Changing a nanobody against 6-carboxy-5,6,7,8-tetrahydropterin synthase

The target is bacterial 6-carboxy-5,6,7,8-tetrahydropterin synthase: MFHISKEFHFSASHQLTSLPPNHQCARQHGHNYIVVVELSAKELDALGFVRDYHDLAPLKRYIDESFDHRHLNDVLGHEKVTAECLARHFYEWCKARLPQTTAVRVSETPKTWAEYRP

The starting nanobody, numbered sequentially along its chain, is: QVQLVESGGGLAQAGGSLRLSCAASGRIDSTWSMAWFRQPPGKEREFVAAGVWSIGIKYYADSVKGRFTISRDNAKNTVYLQMNSLKPEDTAVYYCAATERLTLKNEELYDYWGQGTQVTVSS

Folding the sequences together gives this model.
Amino acid sequence: MFHISKEFHFSASHQLTSLPPNHQCARQHGHNYIVVVELSAKELDALGFVRDYHDLAPLKRYIDESFDHRHLNDVLGHEKVTAECLARHFYEWCKARLPQTTAVRVSETPKTWAEYRP
Amino acid sequence: QVQLVESGGGLAQAGGSLRLSCAASGRIDSTWSMAWFRQPPGKEREFVAAGVWSIGIKYYADSVKGRFTISRDNAKNTVYLQMNSLKPEDTAVYYCAATERLTLKNEELYDYWGQGTQVTVSS
């Protein structure tokens, strides 16, 4: 099985409003997100690829238009948008368009990752 | 190719309930933003509720919070609006809308619209 991946970045903020008002996490927090999409295949195509990385350009446009430099609560209106939820969202988005999609990982910090691999 | 068909409108008494359905077809899936808007008689269309189910978010206009619930049946590709504690000011044509773009209440970003279903609430 061959695997390839591509990394995407966006900056966004969100606020957890389910906490007491003076709680540290109830304040607005800015994050630099990393999204890694994994594609896989048993066989390579005629050019020796799993998939052309250029085919991920629609995902980059989607991220740039919908997520980058946004306050996620204003765009999404949700108090509990976690890295796990984003990983599932981007996986479902990619899988519907790129059948070779096998996993998505999302990070809010360099040392912590959430992965959705169904 | 993409179509939205609303149903479930009708006449209700104040304090009553109705459930609207929006059957989606084509390539609409759980990553899309889907919403309900309404147009009261003689007024501009206004936001009611929206969601993006792959993220697990829902958002409501202040005027309907606690009374209306938006939901989705993934298997049927159908979005619902459960409308409880109806008031005469809820009288409107209700529209289902959808877009691949990520939004909740920004009407101009919704690309696909149903034809609407009339809800009338009498006092």

All structures and binding effects here are computed, not measured.

The first variant changes the binder by S30->M + E100->R + L104->I. Predicted affinity for the target is much worse. Originally, S30 in CDR1 hydrogen-bonds to target E92, while in CDR3 E100 forms a salt bridge with target R97 and L104 rests against target V75 and L76. The variant has no reliable placement, so its new contacts are unknown. Arginine facing arginine is a plausible cause, but the three changes cannot be separated.

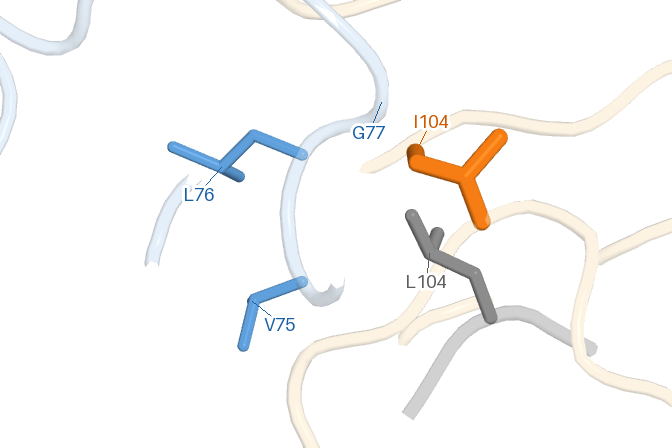
L104->I beside target V75, L76 and G77, with the old side chain gray, the new one orange and target residues blue. In every panel, a dashed line is a polar contact in that particular model; the text goes by what most predictions agree on, which may be fewer bonds.

With T31->Y, predicted binding goes down. T31 in CDR1 fits against target H89, E92 and W93, all on one helix. The tyrosine variant cannot be positioned with confidence, perhaps because the ring needs more room than this surface offers.

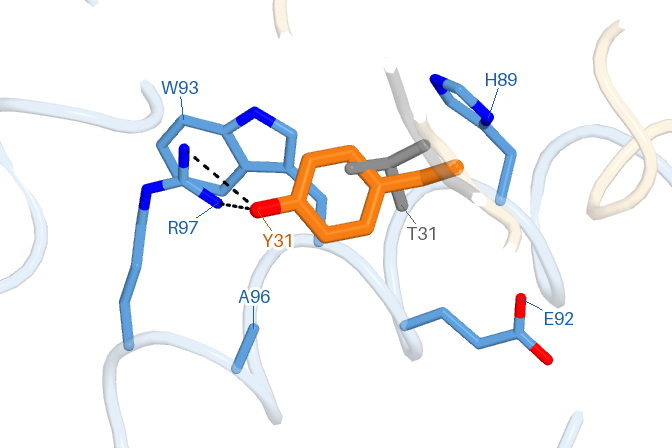
T31->Y near target H89, E92 and W93.

The modelled interface for T103->F is likely far worse than that of the running best. T103 in CDR3 only grazes target V75. A larger hydrophobic group could in principle extend that contact, but no convincing complex emerges. The ring may crowd the interface or disturb the loop.

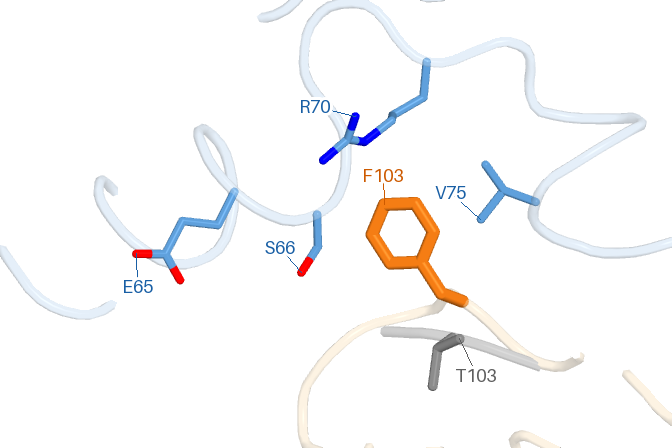
T103->F near target S66, R70 and V75.

Next is G56->M + N106->K. Predicted affinity improves, and this becomes the running best. In CDR2, G56 only brushes target R88, whereas M56 lies against target C85, which the binder's I55 now also reaches. In CDR3, N106 has no lasting contact, while K106 lightly touches target D74. Added nonpolar packing and a positive charge near an acid could both help, and neither is tested alone.

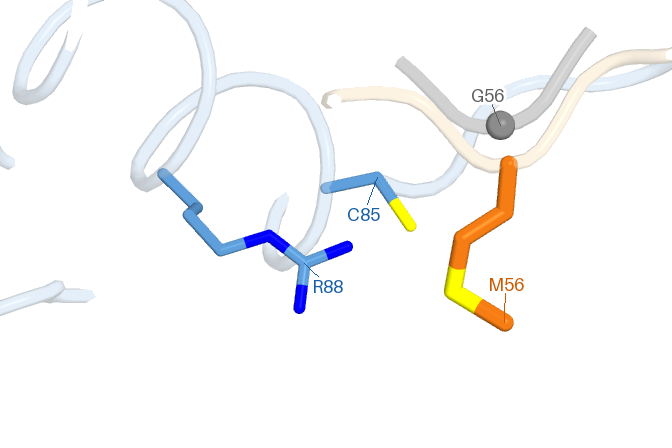
G56->M beside target C85 and R88.

With S54->K + I55->V + L104->I, predicted binding falls sharply. S54 in CDR2 hydrogen-bonds to target H89 and has a backbone hydrogen bond with target R88. I55 meets target V81, C85 and H89, and L104 meets target L76. The new contacts cannot be established. Lysine may be too long for the serine's site and valine may leave a gap, though any of the three changes could be responsible.

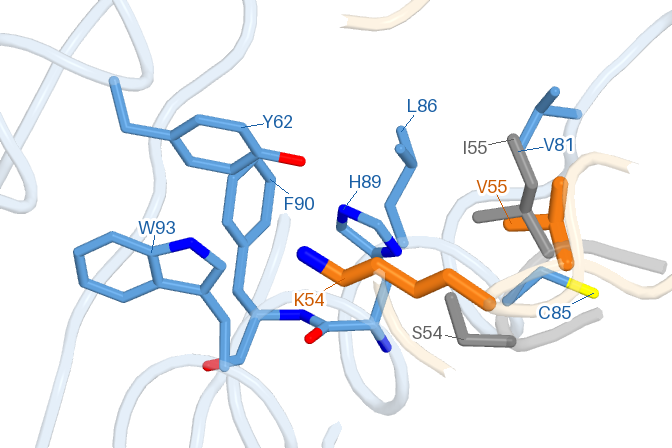
I55->V + S54->K laid onto the earlier design's pose, near target V81, C85 and H89.

For K58->T + R101->L, the computed interface is likely much poorer than the running best's. K58 in CDR2 has only slight contact with target E79, as does R101 in CDR3 with target S66. Yet the variant finds no dependable binding position, which such faint contacts do not explain.

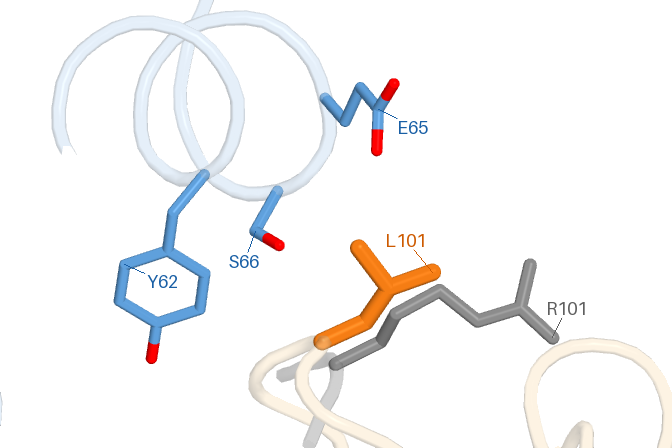
R101->L near target Y62, E65 and S66.

Now take L104->W. Expected affinity is greatly reduced. Leucine sits against target L76, a natural pairing of aliphatic side chains, and with tryptophan the complex becomes uncertain. Both residues are hydrophobic, so size or shape is the likelier problem.

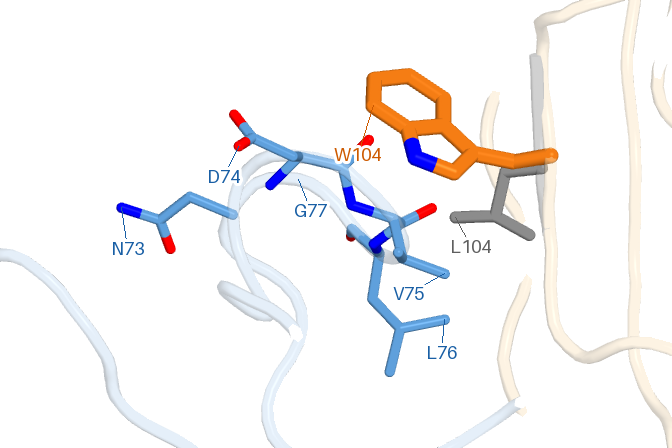
L104->W laid onto the earlier design's pose, near target D74, V75 and L76.

On making R101->M, predicted binding drops steeply. The arginine's glancing contact with target S66 gives way to no trustworthy pose at all. Replacing R101 is therefore damaging by itself, which could also account for the K58->T + R101->L result. The contacts do not show why; arginine might support the shape of CDR3.

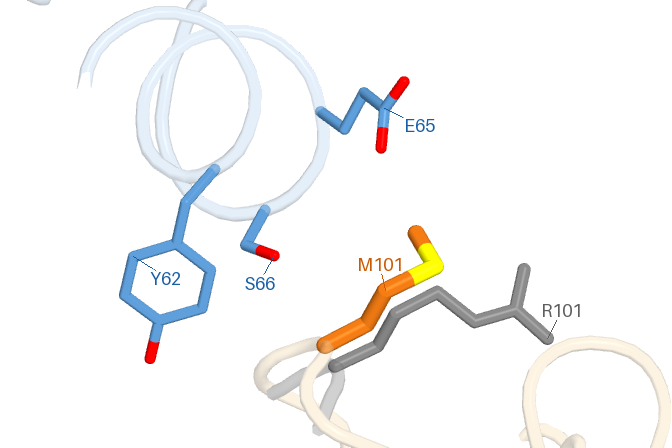
R101->M near target Y62, E65 and S66.

The interface predicted for I57->Y is likely far worse than that of the running best. There, I57 in CDR2 leans on target loop residues E79 and V81. The variant cannot be placed reliably, which suggests that a long, flat ring substitutes poorly for the compact, branched side chain.

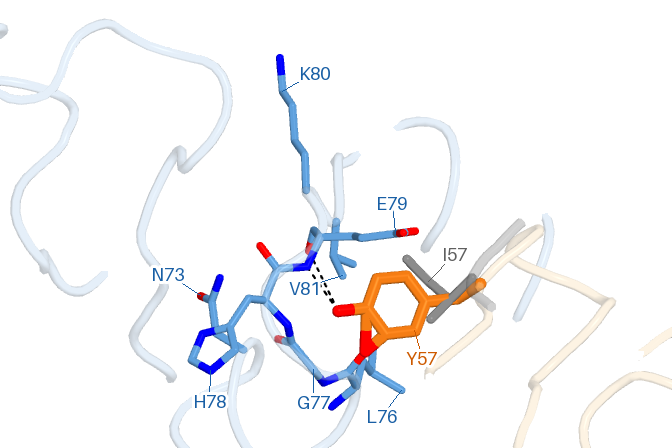
I57->Y near target L76, E79 and V81.

The next change is I55->S. Predicted affinity worsens greatly. Isoleucine covers target V81, C85 and H89, and with serine no clear binding mode remains. A small polar group presumably leaves this largely nonpolar patch unfilled.

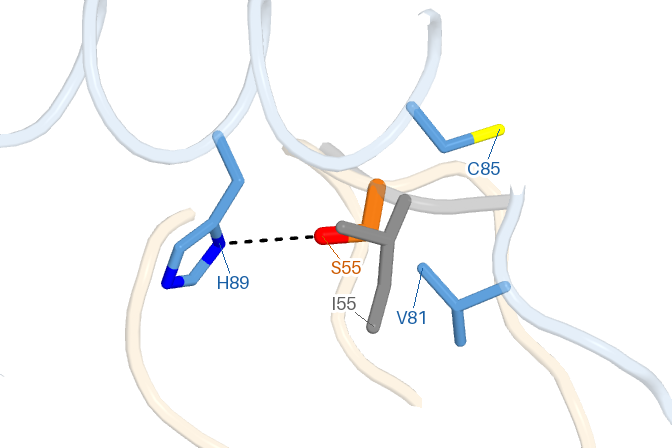
I55->S beside target V81, C85 and H89.

With I57->W + K106->D, computed binding goes far down. I57 contacts target E79 and V81, and K106 just reaches target D74, but neither replacement can be located with confidence. Another aromatic at 57 may repeat the tyrosine's difficulty, and aspartate at 106 may repel the target's acid.

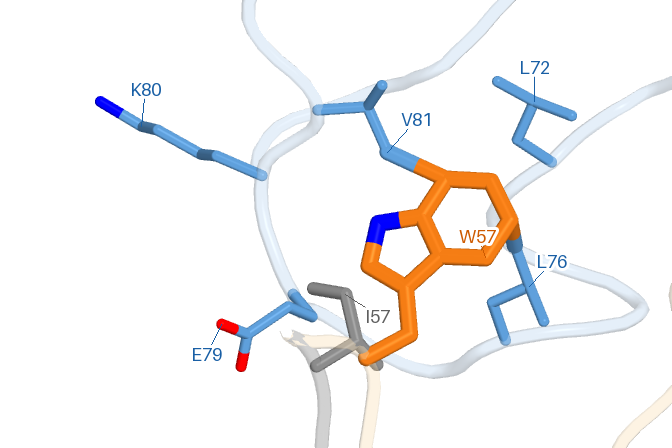
I57->W near target L76, E79 and V81.

For E100->K + T103->I, the modelled interface is likely much weaker than the running best's. The changes replace the salt-bridge partner of target R97 and a light contact with target V75, leaving the pose unresolved. Both variants with a positive residue at 100 fare badly, consistent with repulsion, although both carry other changes.

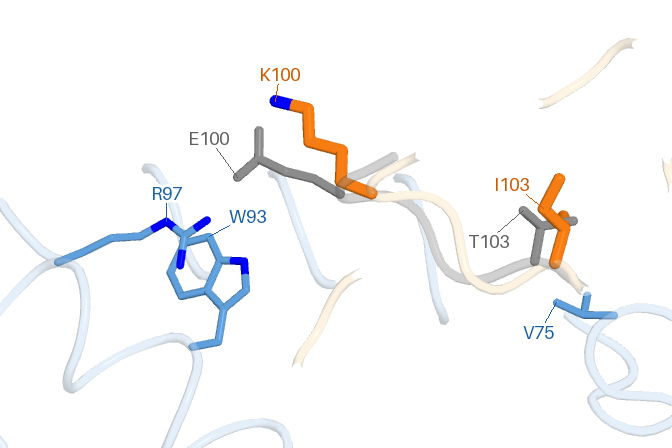
E100->K + T103->I near target V75, W93 and R97.

Consider T31->S + I57->T + R101->Y. Predicted affinity is far lower. The old residues meet the target at H89, E92 and W93, at E79 and V81, and faintly at S66, respectively; the new ones have no settled placement. Smaller side chains at 31 and 57 may give up packing, and losing R101 is already suspect.

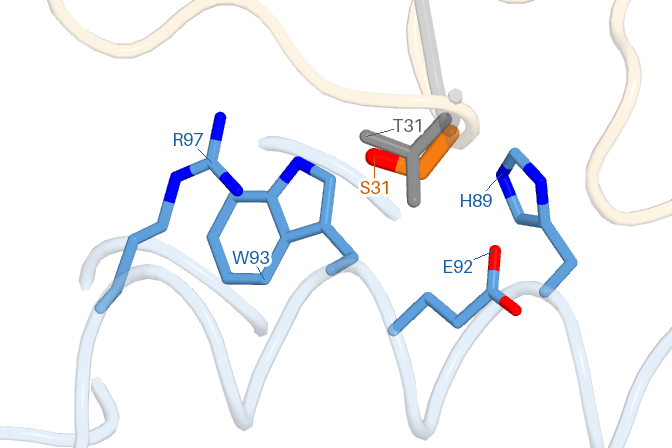
T31->S beside target H89, E92 and W93.

With S54->R + T103->S, expected binding declines steeply. S54 hydrogen-bonds with target R88 and H89, and T103 skims target V75, whereas the variant yields no credible complex. As with lysine, a long positive residue may not fit at 54, but neither substitution is tested alone.

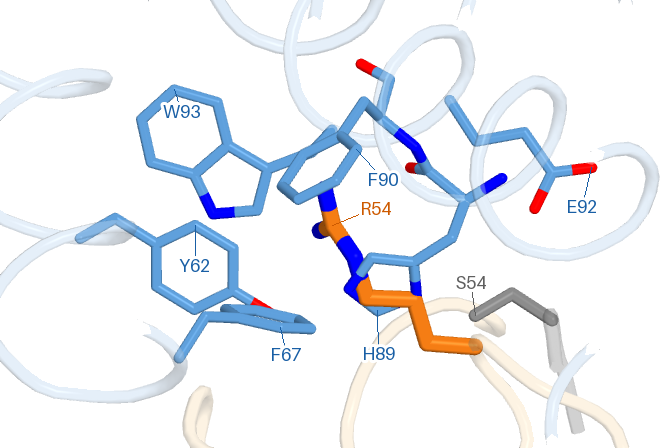
S54->R laid onto the earlier design's pose, near target Y62, H89 and W93.

The computed interface for D29->Q + S30->H is likely far below that of the running best. In CDR1, D29 scarcely meets target A96, while S30 hydrogen-bonds to target E92. The variant's geometry is uncertain. Losing that bond is a reasonable explanation, though a role for D29 cannot be excluded.

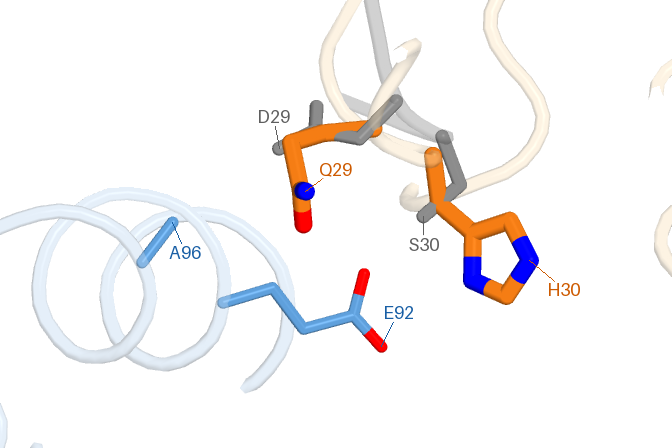
D29->Q + S30->H near target E92 and A96.

Next comes T31->V + L102->T + L104->N. Predicted affinity is much reduced. T31 lies on the target helix bearing H89, L102 in CDR3 covers target F67, V75 and L76, and L104 also meets L76. No firm pose survives the changes. Making both leucines polar probably weakens hydrophobic packing, and the lost hydroxyl at 31 may contribute.

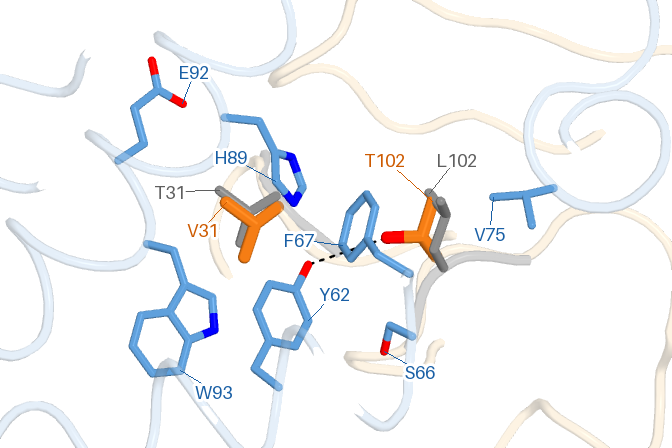
L102->T + T31->V near target F67, V75, H89 and W93.

With I55->L, predicted binding goes up, and the change joins G56->M + N106->K in the running best. Isoleucine contacts target V81, C85 and H89; leucine keeps the latter two and reaches target L86 in place of V81. It is similarly hydrophobic but branches farther from the backbone, which may fit this patch better. Together with the serine result, this suggests that nonpolar bulk matters here and shape refines the fit.

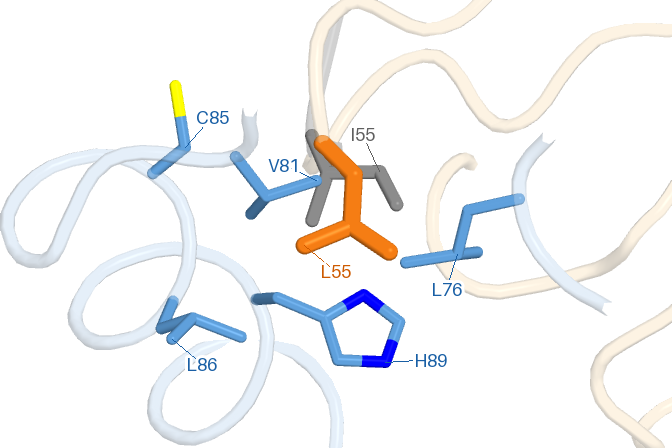
I55->L among target V81, C85, L86 and H89.

The modelled interface for K58->T + Y59->S + L102->V is likely better than that of the running best, and all three changes are kept. T58 grazes target E79 just as lysine does, and S59 gives up the tyrosine's contact with target G77. V102 retains target F67 and L76, leaves V75, and meets S66 through packing and a backbone hydrogen bond. Elsewhere, T103 settles against target V75 and K106 against target D74, while I57 loses contact with target L76. The shorter valine may let CDR3 sit closer, but the gain belongs to the set.

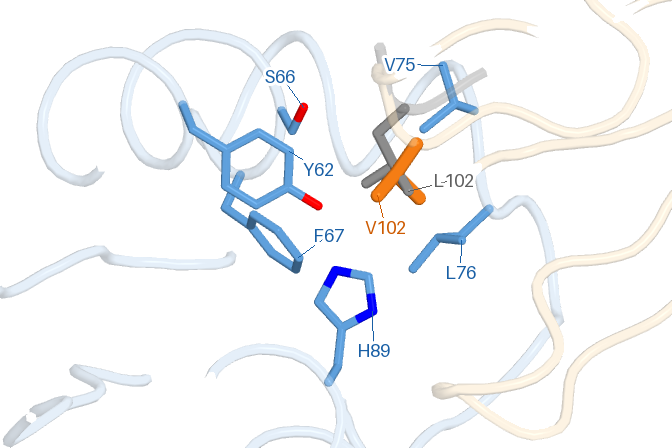
L102->V near target S66, F67, V75 and L76.

The overall best design carries I55->L + G56->M + K58->T + Y59->S + L102->V + N106->K. It is predicted to bind far better than the start, with moderate confidence in its interface.

Its sequence is: QVQLVESGGGLAQAGGSLRLSCAASGRIDSTWSMAWFRQPPGKEREFVAAGVWSLMITSYADSVKGRFTISRDNAKNTVYLQMNSLKPEDTAVYYCAATERVTLKKEELYDYWGQGTQVTVSS

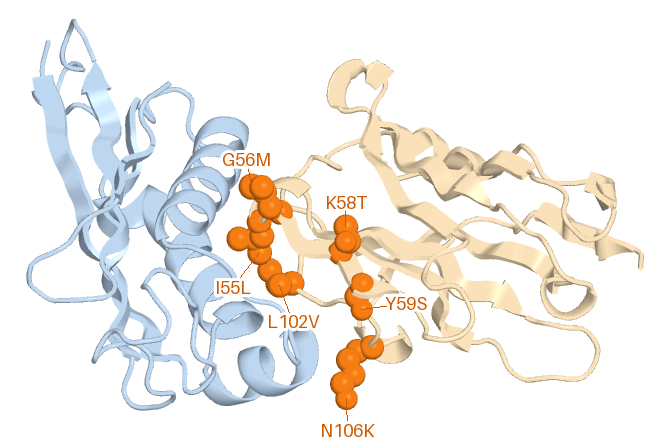
The whole final complex, with the target pale blue, the binder pale orange and side chains that differ from the start as orange spheres.

Against this target, the predictions favor aliphatic side chains on two patches. In CDR2, L55 covers target V81, L86 and H89, and M56 lies against target C85 and R88. In CDR3, V102 meets target S66, F67 and L76, with T103 on target V75 and L104 on target L76 and E79. Small hydroxyl-bearing residues at binder positions 30, 31 and 54 suit the target helix running through R88 to W93. Complementary charges accompany them, E100 at target R97 and K106 at target D74, although the binder's R27 remains near the like charge of target R97.

The predictions also favor keeping I57 and R101, even though the final contacts do not explain their value. They disfavor aromatic rings at 31, 57, 103 and 104, and serine at 55. On the weaker evidence of combined changes, they also argue against long positive residues at 54 and 100, larger residues at 30, an acid at 106, and polar replacements at 102 and 104.